# Substitutions in a minibinder against a bacterial MarR-type protein

The target is a bacterial HTH marR-type domain-containing protein.

Target sequence: METDRESSARKAPPPVRWADLADLILIIAREIQFRGYRDEKALSLSQSEGMVMRHLVAHASATPSQIAAAIGLQRTNVSTVLRDLEGKGLIERHVDPEDRRGVSVHRTRRGADNYALVRKEWGAAVSAAAGGDTSRLDDALALLRSIEAGLTATRPKGNDGPAPGSARQHHI

Starting minibinder sequence: EEKIKKEEGESNQEFVERLEDIVDLDLLTLEEDEVYVELAKKVMNDEATDEEFDEMMKLIDKIVSQ

Folding the sequences together gives this model.
């Protein structure tokens, strides 16, 4: 609990424009996620499924715990997501024949193809909403990538009670 | 050595989260992982029976004892 003396030291809050940006990111993500797909062959991906597929397209293989760490989900939630993706034919879980405990996760060809279709759907929606204007796209991508990297790097570690299966921001 | 136990005042959700922090769950076989996930979800939602809780802990104790 801070005293009136601390308030007289005039600590400035973060600019309100950063809060506006955060609001927009959340709203835009929700709008993209709730859109129907025009291509009937595209299997929809939940937010968590999309994060897993993005990781697996970028990496040759990963264990469930590596995926959990990379995308910031609890290990139990990742295992649920992996089971659902495998049921859709989008990933496979491989066991090392000599070490049955060495489960690795790989995306299938269908999984990679489906993620490309989903990205095409998302990109088309965002491009149309922006009126096809690419003049600021590189700057927007650079800023959003910096924000993603910063939030990922400061993700809470250990169990201090964050992000159980509700819509919380933190993994653990 | 010592078995992992739920602590006084710890919720089921907090306990499962702690298990995930301290136990290498990648040591589960694929079949064990599928069983663990079903049991752990019930435990986290306060929907597990005592038997289901014990089954989850048997999987944990097995991999911890190795």
């Amino acid at each position: 609990m801070e005293t009136d003396r601390e308030s007289s030291a005039r600590k400035a809050p973060p600019p309100v424009r950063w809060a506006d940006l955060a609001d927009l990111i959340l709203i835009i993500a929700r709008e993209i996620q709730f859109r129907g797909y025009r291509d009937e062959k595209a299997l929809s991906l939940s937010q968590s499924e999309g994060m897993v597929m993005r990781h697996l397209v970028a990496h040759a293989s990963a264990t469930p715990s590596q995926i959990a760490a990379a995308i910031g989900l609890q290990r139990t939630n990742v295992s649920t997501v992996l089971r659902d993706l495998e049921g859709k034919g989008l990933i496979e879980r491989h066991v090392d024949p000599e070490d049955r405990r060495g489960v690795s996760v790989h995306r299938t060809r269908r999984g990679a193809d489906n993620y490309a279709l989903v990205r095409k759907e998302w990109g088309a929606a965002v491009s149309a909403a922006a009126g096809g204007d690419t003049s600021r796209l590189d700057d927007a991508l650079a800023l959003l990538r910096s924000i993603e990297a910063g939030l990922t790097a400061t993700r809470p570690k250990g169990n201090d009670g964050p992000a159980p299966g509700s819509a919380r921001q933190h993994h653990i | 050595e010592e078995k992992i136990k739920k602590e006084e005042g710890e919720s089921n959700q907090e306990f499962v989260e702690r298990l995930e922090d301290i136990v290498d769950l990648d040591l589960l076989t694929l079949e064990e992982d599928e069983v663990y996930v079903e049991l752990a979800k019930k435990v986290m939602n306060d929907e597990a029976t005592d038997e289901e809780f014990d089954e989850m802990m048997k999987l944990i104790d097995k991999i911890v004892s190795q």

All structures and binding outcomes here are predictions from a modeled interface, and none has been measured.

## The first two helices and the loop between them

The first candidate combines E20I and E38H, which in the prediction appear to compromise binding. In the starting design, E20 on binder helix 1 lies against target Q74 and R75, hydrogen bonding to T76 and to the backbone of R75 and T76. Binder E38, on helix 2, forms a salt bridge with target R83. An isoleucine side chain cannot hydrogen bond and histidine lacks the negative charge, so either change could be costly. The candidate has no reliable bound structure, and both substitutions are dropped.

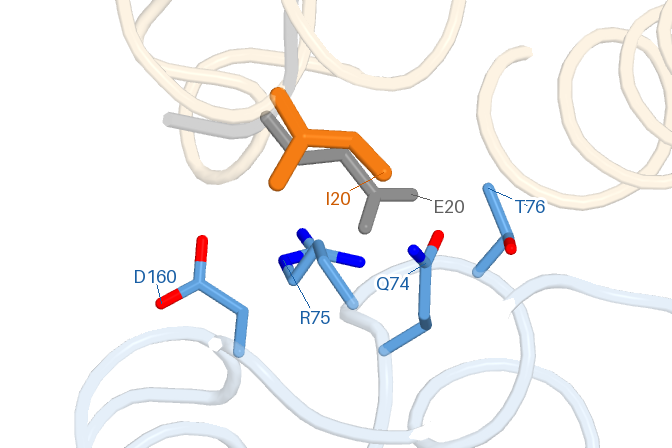
Binder E20I beside target Q74, R75 and T76, with the old side chain in gray, the new one in orange and target residues in blue. The close-ups each come from a single predicted structure, whose polar contacts are dashed; the text counts only contacts that most of the models share.

Swapped into the starting design, D26S impairs predicted binding. Binder D26, in the loop after helix 1, touches and hydrogen bonds to target T63 and S65, including the S65 backbone, and forms a salt bridge with target R75. The serine version cannot be placed with confidence, but a short, neutral side chain probably cannot sustain that network. D26 stays.

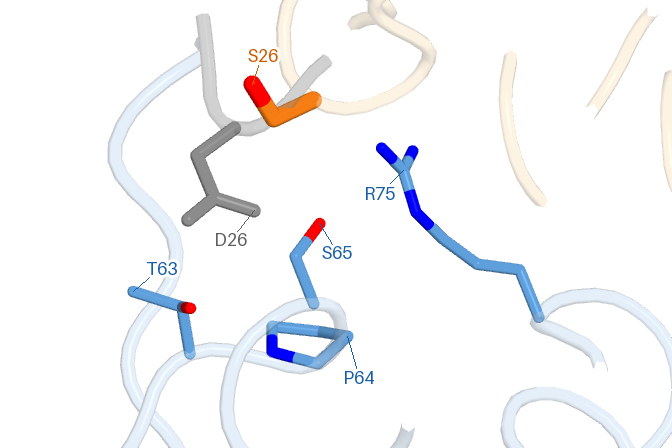
Binder D26S with target T63, P64, S65 and R75.

The sequence containing K41Y is predicted to bind the target more tightly. K41 on binder helix 2 puts a positive charge near target R83. Tyrosine instead rests against target T76 and hydrogen bonds to N77 and T80. The binder also shifts, and its E20 gains a hydrogen bond to target Q74. The benefit likely comes from trading charge repulsion for a ring that offers both packing and a polar tip. This becomes the best design so far.

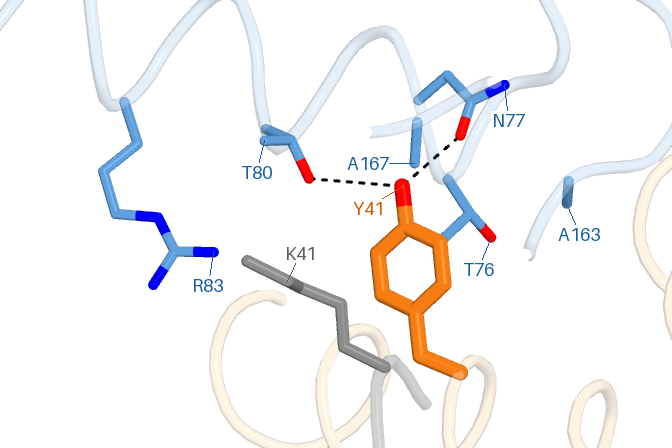
Binder K41Y with target T76, N77, T80 and R83.

The Q13E substitution is about neutral with respect to predicted affinity. Neither glutamine nor glutamate makes a lasting target contact from this spot on binder helix 1, so the added charge seems to have no partner. Q13 is retained.

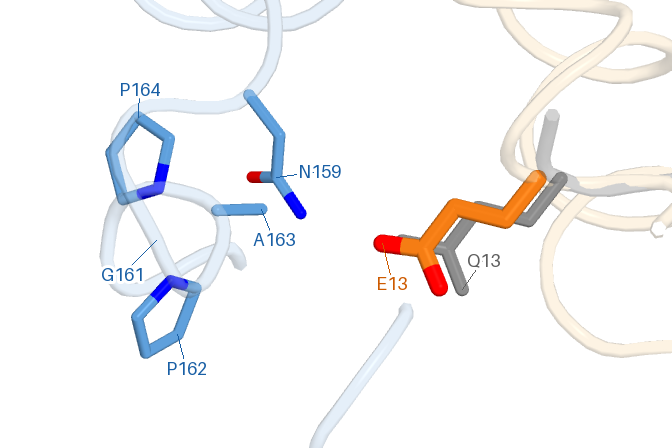
Binder Q13E with target N159, P162, A163 and P164.

In the presence of Y36S, modeled binding appears diminished. Y36 on binder helix 2 only grazes target T76, and serine makes no persistent contact. So small a loss does not readily explain the result, though the ring might help support the binder's own fold. Y36 stays.

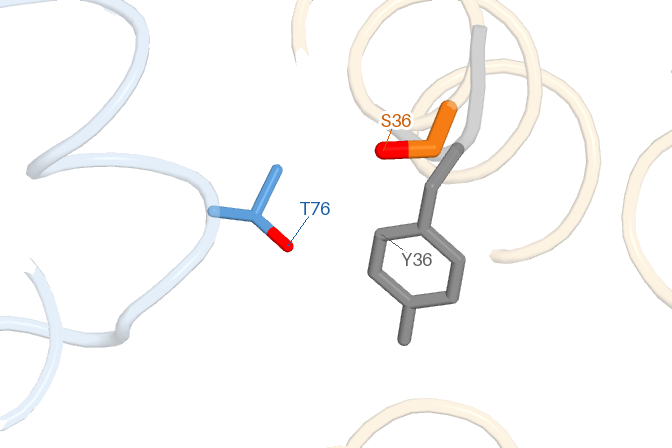
Binder Y36S with target T76.

If E17I and E20D are made together, the binder is expected to bind the target far better. Both sit on binder helix 1. E17 only brushes target Q74, and I17 is similarly peripheral, brushing target Q74, G158 and N159. Binder D20 still lies against target Q74 and R75 and keeps the hydrogen bonds to Q74, T76 and the T76 backbone. The bond to the target's R75 backbone is absent in this model, as is the packing of binder D26 against target T63.

These contacts do not account for so large a gain. The shorter acid may hold its partners with less loss of flexibility, or removing the charge at binder position 17 may help. Both substitutions join K41Y in the best design so far.

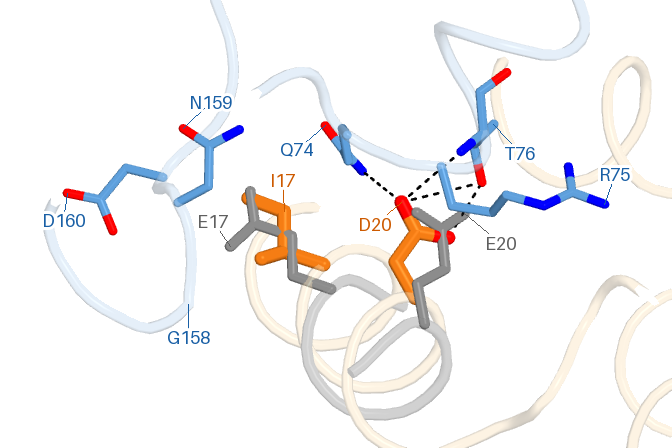
Binder E20D and E17I with target Q74, R75, T76, G158 and N159.

In the next prediction, V16H with D33S appears to compromise binding severely. On binder helix 1, V16 skims target Q74 and T76, while histidine presses against T76. On binder helix 2, D33 has a salt bridge to target R75 and a hydrogen bond to S79, but serine hardly reaches either. Binder D20 also loses its hydrogen bond to target Q74. The missing salt bridge is a plausible cause, as is crowding by histidine, and this candidate cannot separate them. Neither is kept.

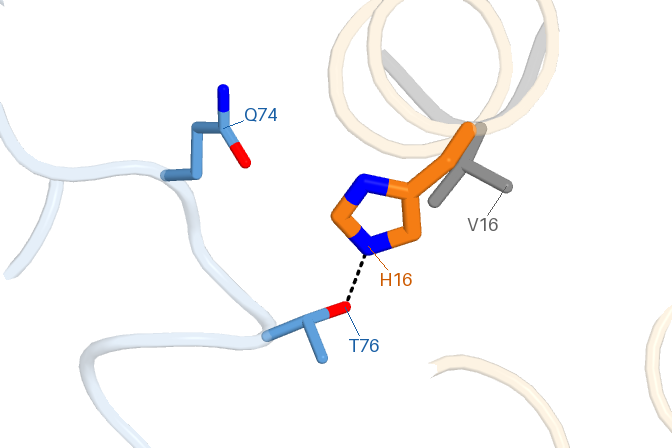
Binder V16H with target Q74 and T76.

Introduced into the best design so far, D26E greatly impairs predicted binding. The aspartate in the binder loop links target T63, S65 and R75, and the glutamate version yields no dependable bound structure. Since the charge is unchanged, the extra methylene probably moves the carboxylate out of position. Together with D26S, this suggests that the site needs both the charge and the length of aspartate, which stays.

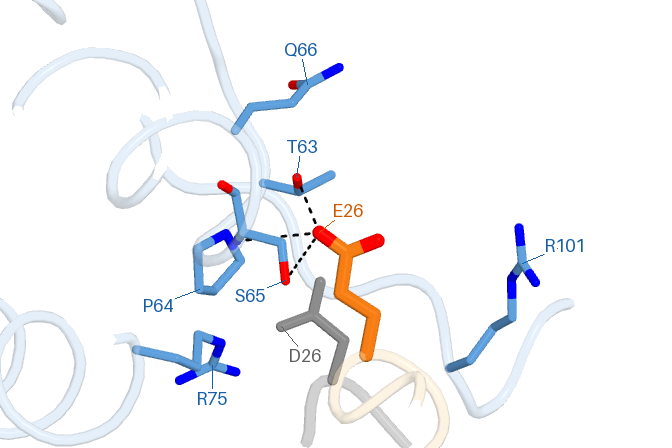
Binder D26E with target T63, S65, R75 and R101.

## Binder positions around target Q74 to T80

The sequence containing I17Y is predicted to bind with about the same tightness. On binder helix 1, tyrosine settles against target Q74, replacing isoleucine's glancing contacts with target Q74, G158 and N159. The closer contact brings no evident benefit, and I17 remains.

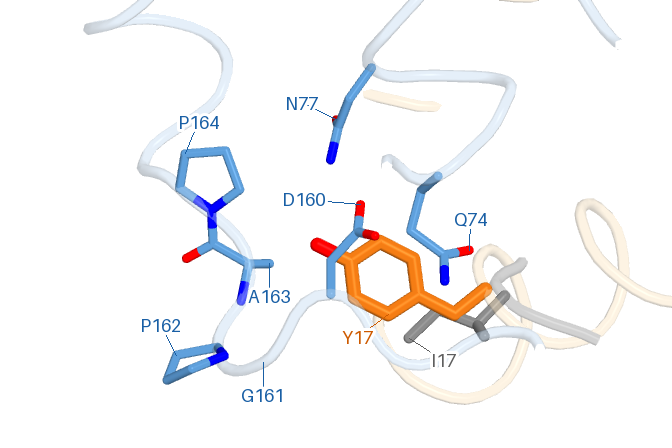
Binder I17Y with target Q74, N77, D160 and P162.

The I17A substitution is roughly neutral for computed affinity. Alanine keeps only a faint contact with target Q74. Most of the side chain can go at little cost, which suggests that isoleucine's bulk contributes little. The best design so far is unchanged.

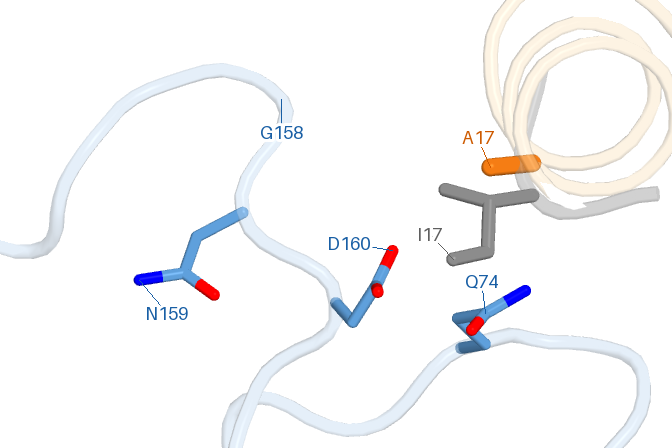
Binder I17A with target Q74, G158, N159 and D160.

With Y41K present, predicted binding appears diminished. Restoring lysine to binder helix 2 removes the ring's packing against target T76 and A167 and its hydrogen bonds to N77 and T80. A positive charge again sits near target R83, the binder shifts, and its D20 loses the hydrogen bond to target Q74. This mirrors K41Y and indicates that tyrosine still matters after the helix 1 changes. Y41 stays.

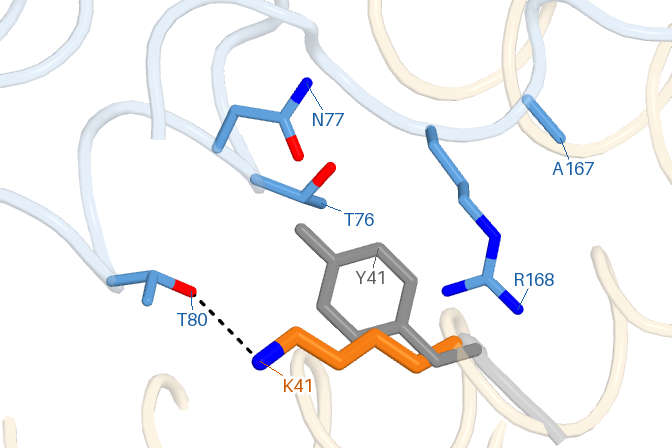
Binder Y41K with target T76, N77, T80 and A167.

If L25W and V37A are made, the binder is expected to bind far worse. L25 in the binder loop lies against target R75 and hydrogen bonds to it through its own backbone, while V37 on binder helix 2 rests on target T76. No trustworthy complex emerges for the candidate. Tryptophan may be too large for the loop's fit and alanine may leave a gap, but their effects are not separated. Both are discarded.

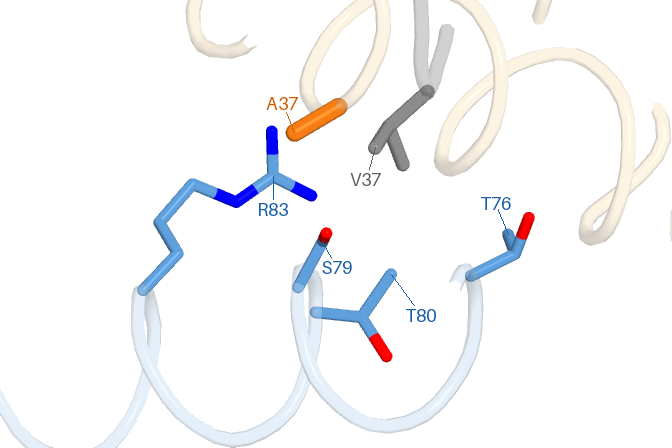
Binder V37A with target T76, S79, T80 and R83.

By the calculation, I17V appears to be neutral. Valine makes only light contact with target Q74, G161 and P162. Isoleucine, tyrosine, alanine and valine thus perform alike at binder position 17, and I17 is kept. This tolerance hints that E20D drives the earlier paired gain, although all these residues also lack the charge of E17, whose removal could have contributed.

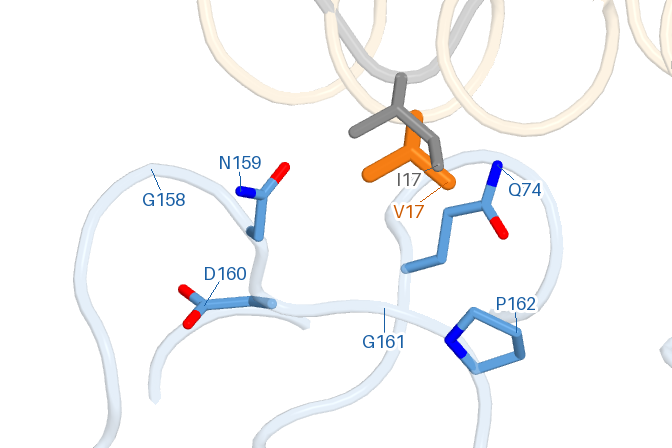
Binder I17V with target Q74, G158, N159, G161 and P162.

Swapped into the best design so far, D20N sharply impairs modeled binding. Asparagine on binder helix 1 still hydrogen bonds to target Q74 and T76, but loses the bond to the T76 backbone and the packing against Q74 and R75. New contacts elsewhere do not compensate: binder I17 meets target Q74, binder Y36 meets target T76, and binder Y41 bonds to that residue's backbone. The two side chains are nearly the same size, so the carboxylate itself probably matters, as a good acceptor for backbone NH groups beside the positive target R75. D20 stays.

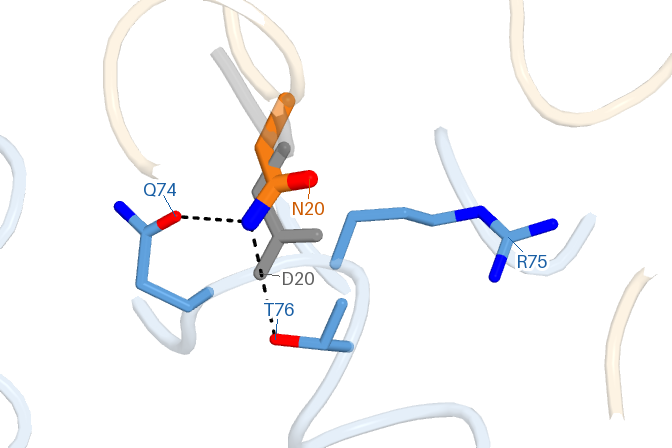
Binder D20N with target Q74, R75 and T76.

## The loop and the start of helix 2, facing target R93 to V103

The sequence containing L28F is predicted to bind more tightly. L28 in the binder loop has no stable target contact, and phenylalanine only skims target R101 and V103. The clearer changes involve its neighbors: binder L27 gains a backbone hydrogen bond to target R101, binder T29 settles against the same arginine, and binder L30 reaches target V95. The ring may therefore act indirectly, by adjusting how the loop sits. L28F is carried forward.

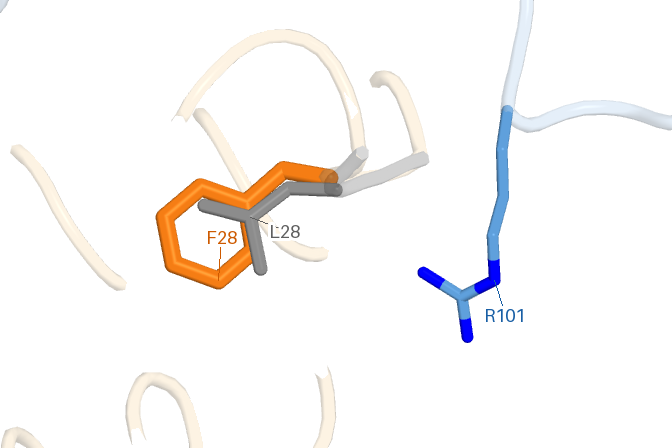
Binder L28F with target R101.

The Q13E and L27Q substitutions together are about neutral for predicted affinity. On binder helix 1, position 13 loses a marginal contact with target A163. In the binder loop, Q27 makes the same backbone hydrogen bond to target R101 as L27, which likely explains why the side chain can change. Neither substitution is adopted.

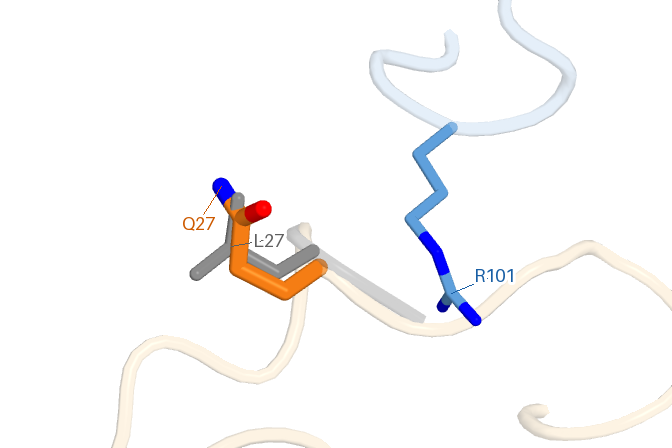
Binder L27Q with target R101.

In the presence of L30Q, computed binding appears greatly diminished. L30, early in binder helix 2, nestles against R93, V95 and V103 on the target's strands, whereas glutamine only brushes target E86 and R93. Target R101 also loses its hydrogen bond to the backbone of binder L27, its packing with binder T29 and its salt bridge with binder E32, gaining only packing with L27. A polar amide probably suits the valine patch poorly, loosening the adjoining loop as well. L30 stays.

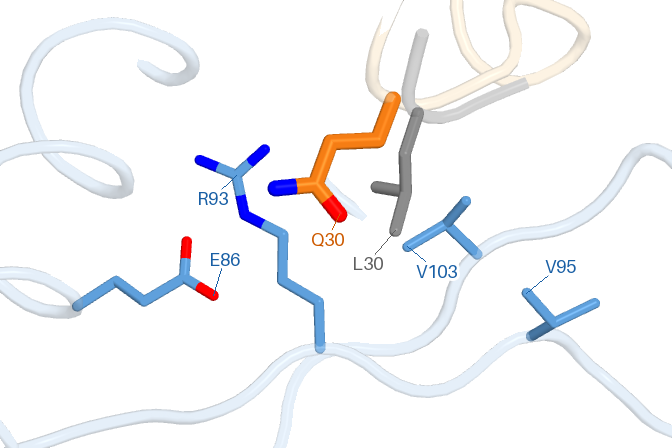
Binder L30Q with target E86, R93, V95 and V103.

## The whole interface

The best design overall is the L28F candidate, which carries E17I, E20D, L28F and K41Y. It is predicted to bind far better than the starting design, and its interface is modeled with confidence.

Final sequence: EEKIKKEEGESNQEFVIRLDDIVDLDLFTLEEDEVYVELAYKVMNDEATDEEFDEMMKLIDKIVSQ

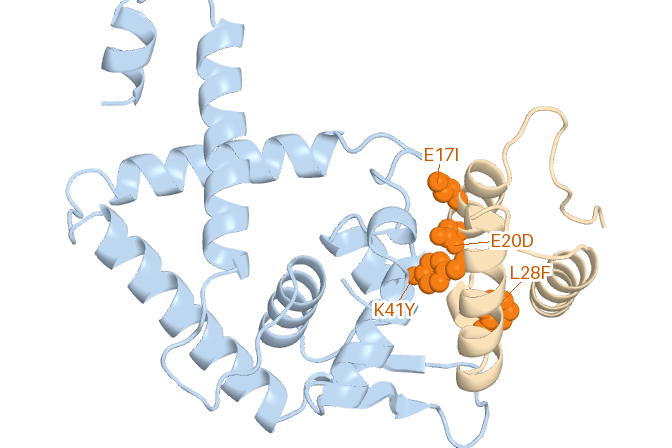
The final complex, with the target in pale blue, the binder in pale orange and the side chains that differ from the start as orange spheres.

The predictions favor precisely placed short acids around target R75. Binder position 20 does best with aspartate, which engages target Q74, T76 and the nearby backbone, and the matching amide is a poor replacement. Binder position 26 prefers aspartate to serine or glutamate for linking target T63, S65 and R75. Binder D33 also pairs with target R75 and looks worth preserving, as do the aliphatic binder residues L25 and V37, though the evidence for each comes only from paired substitutions.

Around this polar center, the predictions favor tyrosine at binder position 41, against target T76, N77 and T80, and a hydrophobic leucine at binder position 30, against target R93, V95 and V103. Aromatic residues at binder positions 28 and 36 are preferred to the alternatives tried, despite little direct contact. Binder positions 13, 17 and 27 tolerate the substitutions tested on the improved designs. For predicted affinity, the changes to avoid are a positive charge near target R83, a polar side chain on the target's valine patch, and the loss or displacement of the carboxylates around target R75.